The target is Autophagy-related protein 8A: MARTSFKLEHPLERRQAESARIREKYSDRIPVIVEKADKTDVPEIDKKKYLVPADLTVGQFVYVVRKRIKLSPEKAIFVFVKNTLPPTASLMSAIYEENKDEDGFLYMTYSGENTFGSA

The starting binder is a 122-residue nanobody: EVQLLESGGGEVQPGGSLRLSCAASGSGFSSAVMSWYRQAPGKQREWVSTIYSDGSTYYAESVKGRFTISRDNAKNTLYLQMSSLRAEDTAVYYCARLSSGSTDWILLTRYWGQGTLVTVKP

Predicted structure:
């Protein structure tokens, strides 16, 4: 599948300016970009840009993503950071500090398969 | 307006039990993601447990097997049953609700109660 990612649509300078602006306006939030993995048949998410509280757990955020893609209750979804499944009990603030991009955003990728970064 | 009021805290001996309650106002409780957090003196607030609208529950490793989160949607009330309490469980316990709004960004907002103190005496 051809990439239509946020990074392809927006030059680095614009992404840096947007992240700086949004962090100033919402200083108690973490800016997260959520995108679908290439090789999966789960639905495309309708909104990619999320401002999340620092105290939110990864598991709580995965639930939000799941609701946005309107996935059937019996189907699984896996949310990756840099090809690795983060622990669901981790705080989004900890994930952000370890994994934020040079543009200031945290990038997360969802898939219906757990093989993106696992055995 | 969302308001959250915790109750049920108090002093208890090691090994004892307490049941915390959180009364929620506002609409939409049955679809809300509800959580308990706690903060011990001198420490950062930490996640304890979450219950989702479908009834699924999750726990921090430090409380698994000892604490049970539940909800009563008819009463708009969240509960935390605590058993086998230890000194390290001493903290102010906070009820938390997650909601979302929409702008150019999806804005997730956490609402907090005022807290209820649990003291496990040595």
């Amino acid at each position: 599948m051809a990439r239509t990612s946020f990074k392809l649509e927006h030059p680095l300078e614009r992404r840096q300016a947007e992240s700086a602006r949004i962090r100033e306006k919402y200083s108690d939030r973490i800016p997260v970009i959520v995108e679908k993995a290439d090789k999966t048949d789960v639905p495309e998410i309708d909104k990619k840009k999320y401002l999340v509280p620092a105290d939110l757990t990864v598991g709580q955020f995965v639930y939000v993503v799941r609701k946005r893609i309107k996935l059937s209750p019996e189907k699984a979804i896996f949310v990756f950071v840099k090809n690795t499944l983060p622990p669901t009990a981790s705080l989004m603030s900890a994930i952000y500090e370890e994994n934020k991009d040079e543009d200031g955003f945290l990038y997360m990728t969802y898939s219906g398969e757990n093989t993106f970064g696992s055995a | 307006e969302v308001q959250l009021l915790e109750s049920g805290g108090g002093e208890v001996q090691p090994g004892g039990s307490l049941r915390l309650s959180c009364a929620a106002s506002g609409s939409g409780f049955s679809s809300a993601v509800m959580s308990w957090y706690r903060q011990a003196p001198g420490k950062q607030r930490e996640w304890v447990s979450t219950i989702y609208s479908d009834g699924s529950t999750y726990y921090a490793e430090s409380v698994k097997g000892r604490f049970t989160i539940s909800r009563d949607n008819a009463k708009n009330t969240l509960y935390l049953q605590m058993s086998s309490l230890r000194a390290e469980d001493t903290a102010v316990y906070y009820c938390a609700r997650l909601s979302s709004g929409s702008t150019d960004w999806i804005l997730l907002t956490r609402y907090w109660g005022q807290g209820t103190l649990v003291t496990v005496k040595p």

Residues are numbered sequentially along each chain, not by an antibody scheme. All structures here are computed, and the effect of each substitution is inferred from the predicted interface rather than measured.

The site has two adjoining parts. In one, the binder's CDR3 runs alongside a target strand, with I106 and L108 making backbone hydrogen bonds to the stretch from target K49 to L51. The side chains of binder residues 105 to 108 spread over the surrounding, largely hydrophobic surface. In the other, CDR1, CDR2 and several framework residues cover the target loop around D55 and the helix carrying Q60 and Y63. Target Q60 is a polar hub, hydrogen bonded to binder S35, T50 and R110. The starting design is our first running best.

## Variant 1: L107Y

L107Y replaces a CDR3 leucine that rests against target Y26, R29 and L51. With the running best as the point of comparison, the predicted binding outcome is a loss, so the leucine stays. The variant cannot be placed reliably on the target, which leaves no new contacts to inspect. A tyrosine is longer and more rigid than a leucine, and it may simply fit this spot less well.

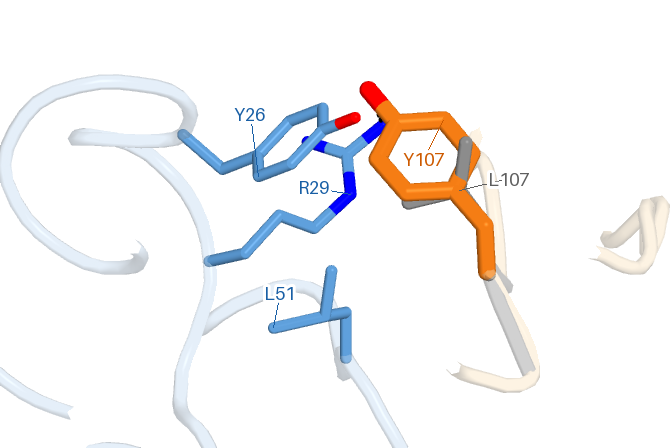
L107Y beside target Y26, R29 and L51, with the old side chain in gray, the new one in orange and target residues in blue. Only one of the repeated predictions is pictured each time, with dashes for its possible hydrogen bonds; the discussion ignores those that don't recur across predictions.

## Variant 2: L107F

L107F exchanges the same leucine, with its contacts to target Y26, R29 and L51, for a ring without a hydroxyl. The binder is predicted to hold the target less firmly, and the substitution is dropped. Again the modelled complex is too uncertain to read. Since both aromatics lose, the bulk or flat shape of the ring is a likelier problem than the polarity of tyrosine.

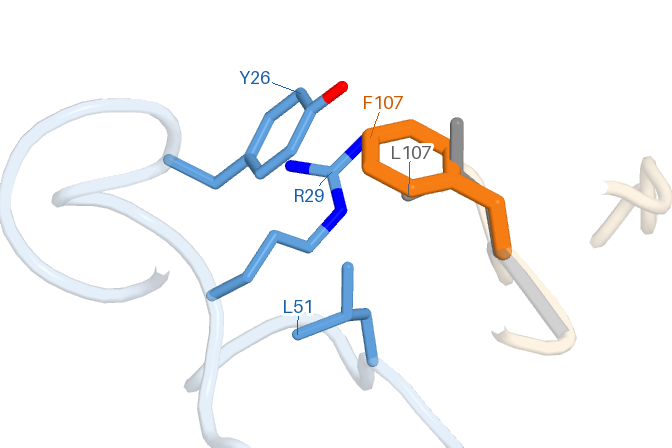
L107F with target Y26, R29 and L51.

## Variant 3: T103I

T103I swaps the hydroxyl of a CDR3 threonine, which only grazes target Y26, for an ethyl group. This variant is expected to engage the target less strongly than the running best does, and it is set aside. No dependable binding geometry emerges. Isoleucine keeps the branching of threonine while adding hydrophobic bulk, which this edge of the interface apparently does not reward.

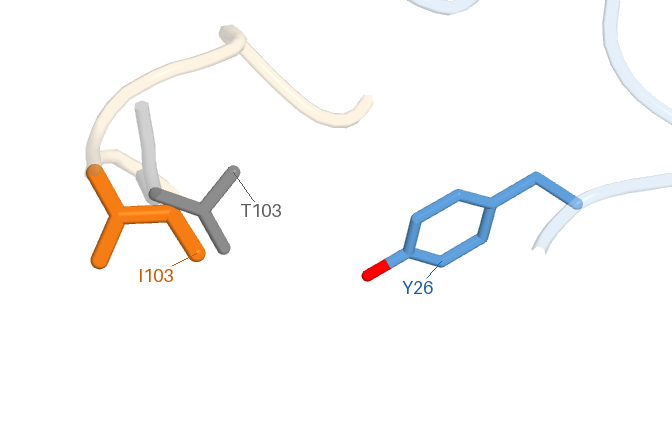
T103I near target Y26.

## Variant 4: T50S

T50S removes a methyl group from the CDR2 threonine that hydrogen bonds to target Q60. The prediction classes it as affinity-reducing, so the threonine is retained. Serine could in principle make the same bond, but the structure is too uncertain to tell whether it does. The methyl may help by orienting the hydroxyl or filling the space beside it.

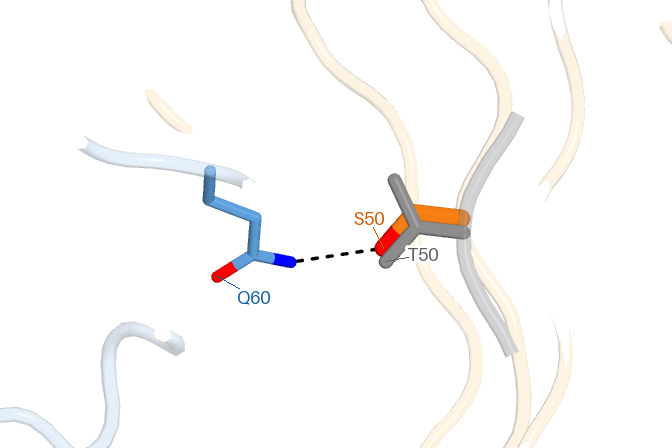
T50S next to target Q60.

## Variant 5: L98F

L98F enlarges a leucine near the start of CDR3 that lies against target L56. Measured against the running best, the change is a predicted loss of binding and is not kept. There is no trustworthy placement from which to read the ring's contacts. One possibility is that phenylalanine crowds a space that leucine already fills adequately.

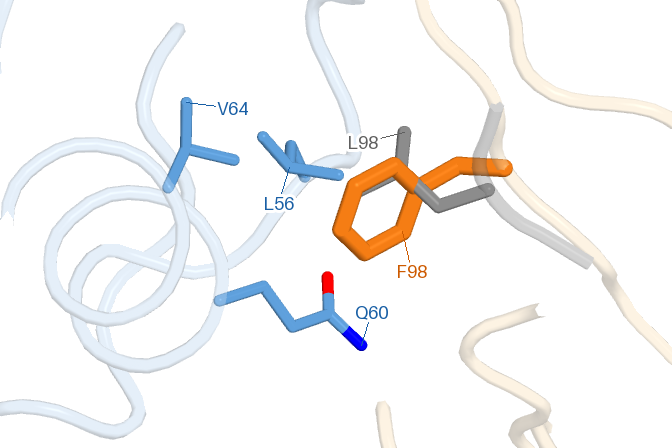
L98F among target L56, Q60 and V64.

## Variant 6: D104Y

D104Y removes a CDR3 aspartate with mixed surroundings: it forms a salt bridge to target K49 but also sits near the negative charge of target E18. With tyrosine there, the binder is modelled as holding the target less firmly, so D104 remains. The tyrosine's contacts cannot be assigned with confidence. Plausibly, giving up the salt bridge costs more than relieving the repulsion returns.

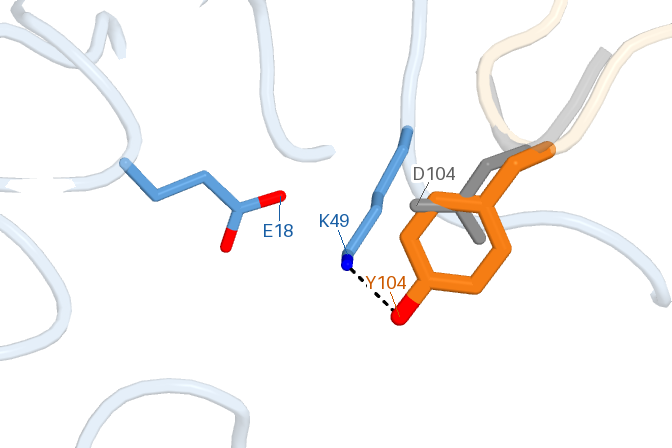
D104Y with target E18 and K49.

## Variant 7: L98V

L98V shortens the binder leucine that meets target L56. In the prediction, this variant engages the target less strongly than the running best, which is still the starting design. Its bound arrangement is unresolved, though valine may well fall short of L56. With a larger and a smaller hydrophobic residue both losing, the position seems to prefer the size and shape of leucine.

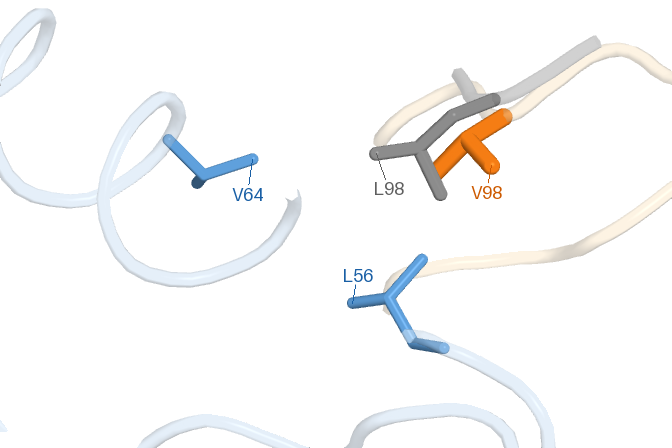
L98V near target L56 and V64.

## Variant 8: S100V

S100V puts a branched, nonpolar side chain in place of a CDR3 serine that has no consistent contact with the target. It is computed to be strongly affinity-enhancing, and it becomes the running best. The valine makes no consistent contact in this model either, so direct contacts do not explain the gain. Valine favors extended backbone conformations and may steady the loop in a shape suited to binding, but that is conjecture.

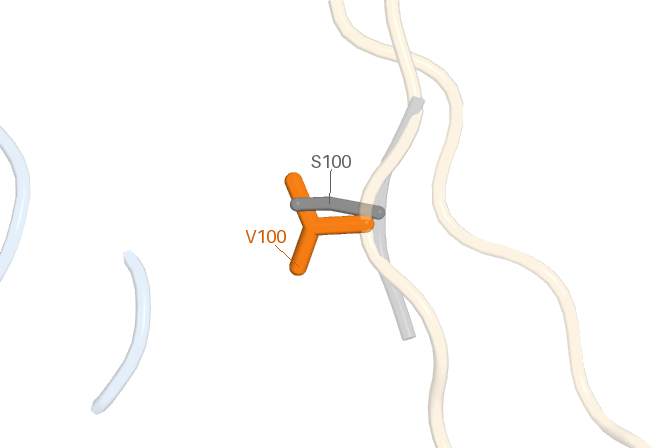
S100V, with no target residue close enough to be drawn.

## Variant 9: T103G

T103G, made on top of S100V, strips the side chain from a threonine that has no persistent target contact in this background. The predicted outcome for binding is a large gain, and the running best becomes S100V+T103G. The glycine just brushes target K47, too little to account for the effect. More likely, its backbone freedom lets CDR3 turn comfortably into the segment that pairs with the target strand. That would also fit the loss with the bulkier isoleucine.

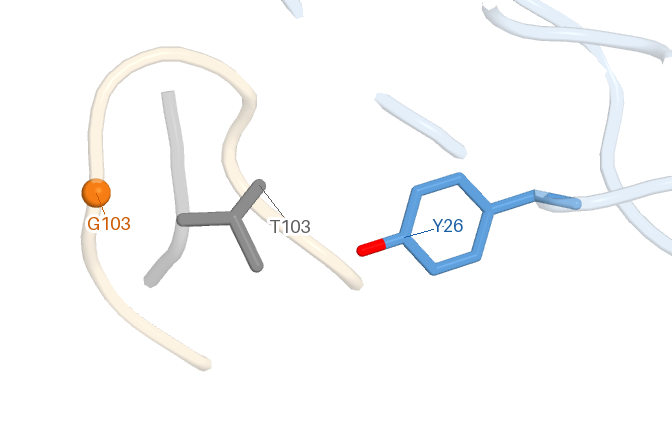
T103G shown with target Y26.

## Variant 10: Y52E

Y52E replaces a CDR2 tyrosine that leans on target Q60 and Y63 and hydrogen bonds to the Q60 backbone. The binder is expected to hold the target far less firmly, and the running best is unchanged. Glutamate still touches Y63 but loses the interactions with Q60, and binder R110 slips away from target P53. A flexible, charged side chain is probably a poor substitute for a broad ring against this helix.

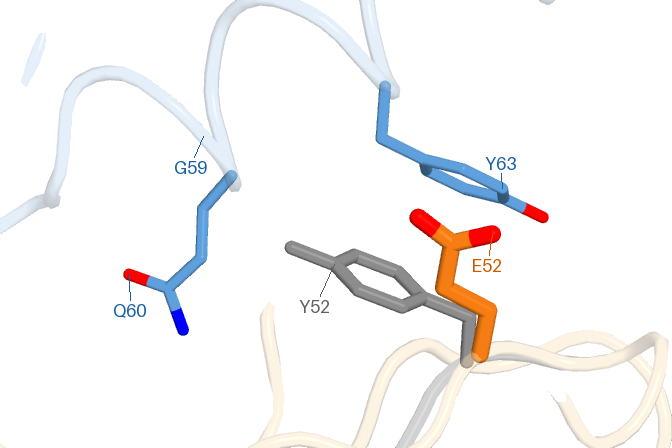
Y52E beside target G59, Q60 and Y63.

## Variant 11: R110K

R110K changes a CDR3 arginine that, in the running best, lies against target P53, forms a salt bridge with D55 and hydrogen bonds to Q60. The variant is predicted to engage the target less strongly, so arginine stays. Lysine keeps the P53 contact and reaches the D55 backbone, but the salt bridge and the Q60 bond are gone. Positive charge alone seems insufficient, perhaps because the wide guanidinium group can span partners that an amino group cannot.

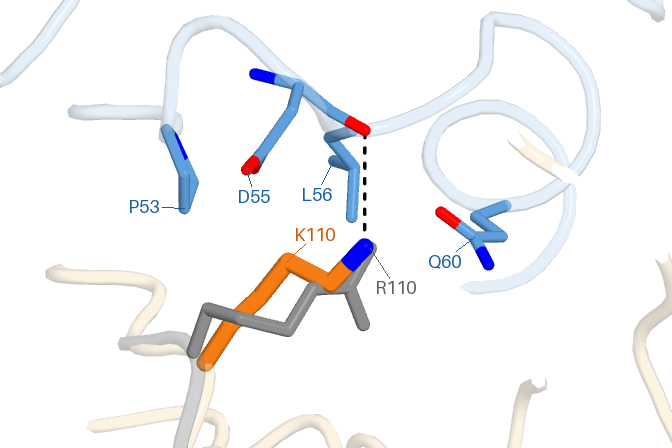
R110K among target P53, D55, L56 and Q60.

## Variant 12: W105D

W105D puts a small acid in place of the CDR3 tryptophan that hydrogen bonds to target E18 and nestles among target I22, P31, I33, K49, Y50, L51 and F105. The substitution comes out roughly affinity-neutral in the prediction and is not carried forward.

The aspartate gives up most of the pocket and sits near the like charge of E18, but it contacts K49 and takes over that salt bridge from binder D104. In turn, D104 pairs with target K47, binder I106 gains contact with target R68, and binder L108 loses target V52. The rearranged charge pairs may offset the lost packing, although it is surprising to see so much buried surface surrendered so cheaply.

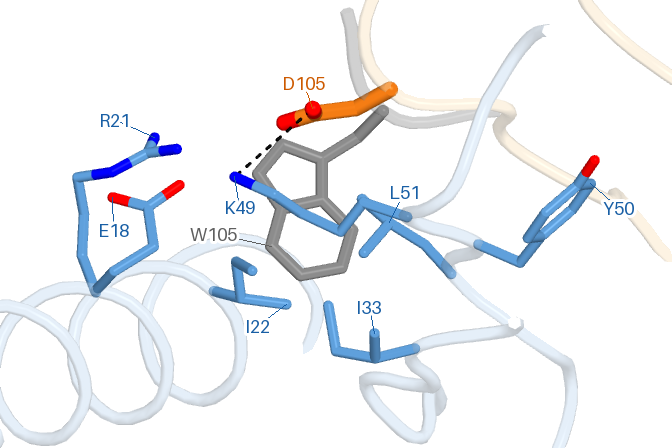
W105D with target E18, R21, I22, I33, K49, Y50 and L51.

## Variant 13: I106Y

I106Y alters a CDR3 residue whose side chain lies on target K47 and Y50 while its backbone pairs with K49 and L51. Relative to the running best, the computed result is a large loss of binding, and isoleucine is kept. Tyrosine preserves those interactions and adds packing and a hydrogen bond to target R68, while binder R110 loses touch with target P53. The contacts do not readily explain so large a drop. Perhaps the branched isoleucine supports the paired strand better.

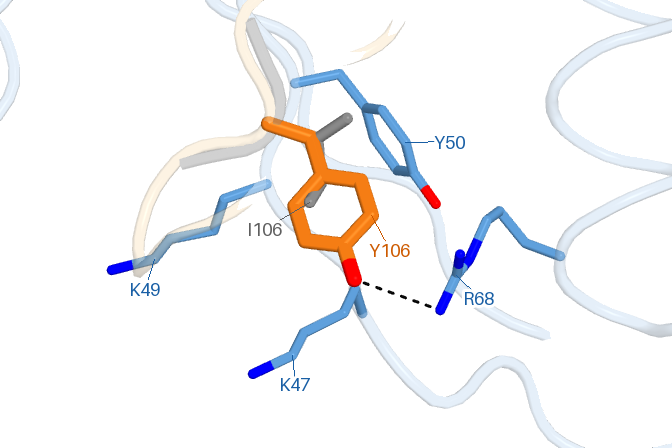
I106Y alongside target K47, K49, Y50 and R68.

## Variant 14: Y52F

Y52F removes the hydroxyl through which binder Y52 bonds to the target Q60 backbone, leaving the ring that meets Q60 and Y63. The binder is predicted to hold the target more firmly, making S100V+T103G+Y52F the running best. Phenylalanine keeps the ring contacts, and binder Y58 now settles against target G59 and hydrogen bonds to target T57 and the Q60 backbone. Taken with Y52E, this suggests that the ring is what matters, and that removing the hydroxyl lets Y58 move in.

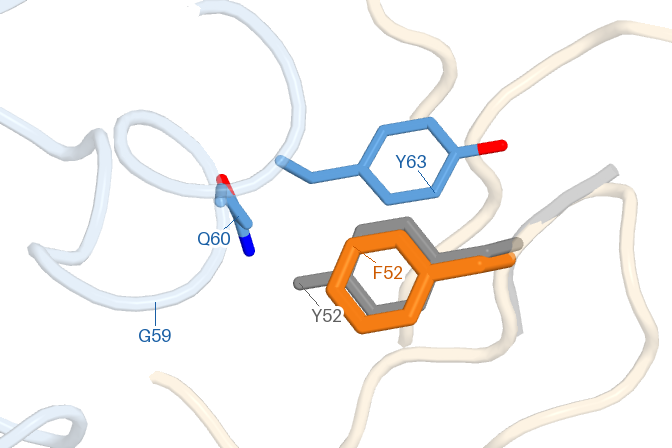
Y52F beside target G59, Q60 and Y63.

## Variant 15: W105Y

W105Y substitutes a smaller aromatic for the tryptophan that bonds to target E18 and fills the pocket around target I22 and L51. The variant is modelled as engaging the target about as strongly as the running best, which keeps its tryptophan. Tyrosine also bonds to E18 and fits against target E18, I22, K49, L51 and F105, but no longer reaches P31, I33 or Y50. As with aspartate, the prediction seems fairly indifferent to how completely this pocket is filled.

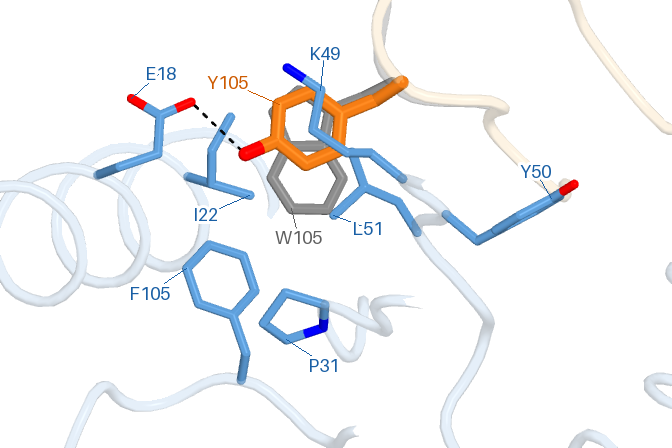
W105Y among target E18, I22, P31, K49, Y50, L51 and F105.

## Variant 16: G103E

G103E adds an acidic side chain to the CDR3 glycine that skims target K47. It is predicted to be strongly affinity-reducing, so glycine stays. The glutamate makes only marginal contact with K47 and forms no salt bridge, while binder T50 picks up packing against target Q60. Neither observation explains the loss, which may instead come from restricting the loop's backbone.

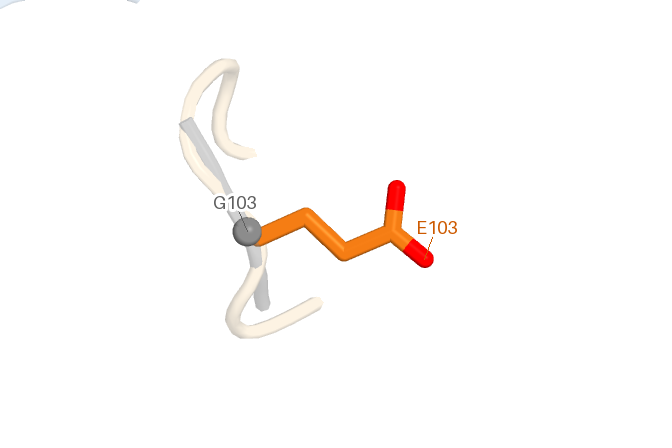
G103E, with no target residue near enough to be shown.

## Variant 17: G103Y

G103Y places an aromatic ring on that same glycine at the fringe of target K47. The expected binding outcome is a large loss against the running best, which stands. Tyrosine likewise hardly reaches K47. Binder T50 again gains packing with target Q60, and binder Y58 loses its contact with target T88. Threonine, glutamate and tyrosine all fare much worse than glycine despite their different chemistry, which points to a conformational need at this position.

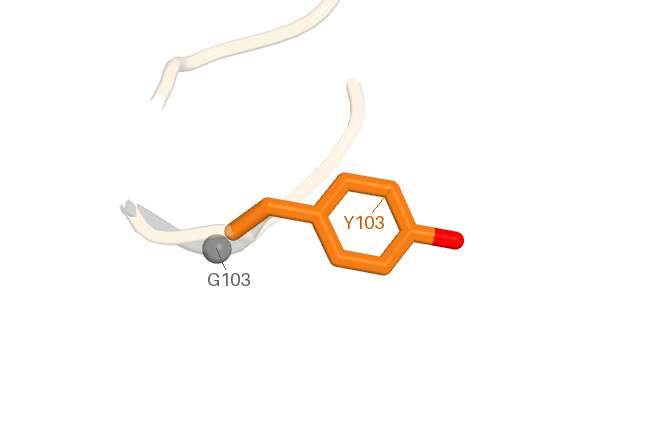
G103Y, with no target residue within drawing range.

## Variant 18: S53F

S53F replaces the small CDR2 serine that hydrogen bonds to target Y63. With it, the binder is predicted to hold the target far less firmly, and the serine is retained. The new ring lies against target Y63 and K67, binder D54 takes up hydrogen bonding to Y63, and binder T50 adds packing with target Q60. However, binder Y58 loses the interactions with target T57, G59 and Q60 that arrived with Y52F. The bulky ring probably shifts CDR2, trading a favorable arrangement for a poorer one.

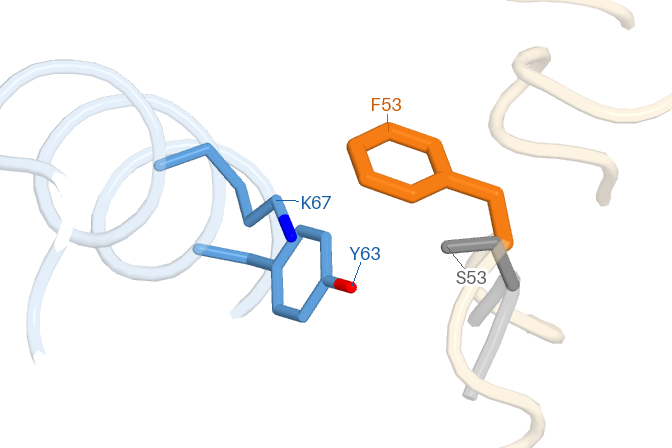
S53F next to target Y63 and K67.

## The final design and what the target wants

The best design overall is S100V+T103G+Y52F, which has a confidently modelled interface and is predicted to bind far better than the start. In this complex, binder V100 does rest against target V64, so hydrophobic contact may be part of its contribution.

Its sequence is: EVQLLESGGGEVQPGGSLRLSCAASGSGFSSAVMSWYRQAPGKQREWVSTIFSDGSTYYAESVKGRFTISRDNAKNTLYLQMSSLRAEDTAVYYCARLSVGSGDWILLTRYWGQGTLVTVKP

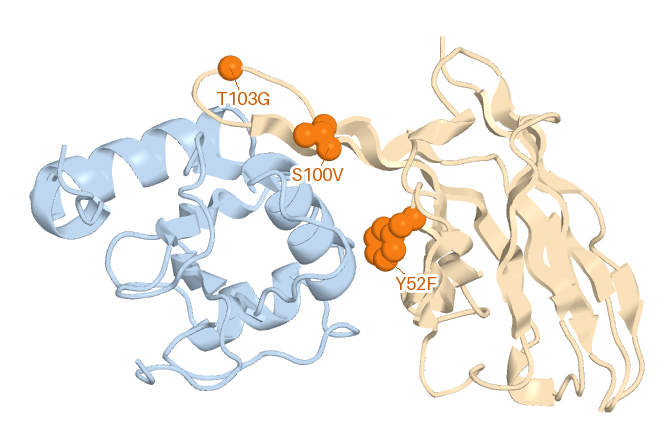
The whole final complex, with the target in pale blue, the binder in pale orange and the side chains that differ from the start as orange spheres.

The predictions favor a CDR3 that pairs with the target's K49 to L51 strand through the backbones of I106 and L108, supported by aliphatic side chains of moderate size. On the binder, that means leucine at 98 and 107, valine at 100 and isoleucine at 106. They strongly favor glycine at 103, probably for the shape of the loop. Aspartate at 104 and arginine at 110 supply partners for target K49 and D55. Binder position 105 is more permissive than its extensive contacts suggest, with tyrosine and aspartate each doing about as well as tryptophan.

Against the target helix bearing Q60 and Y63, the predictions favor threonine at binder position 50, phenylalanine at 52 and a small serine at 53, with Y58 free to reach the target. The things to avoid are aromatic rings at 98, 104, 106, 107 and 53, an acid at 52, a side chain at 103, and even the conservative changes T50S, L98V and R110K. On this surface, a larger side chain can add contacts and still lower the predicted affinity.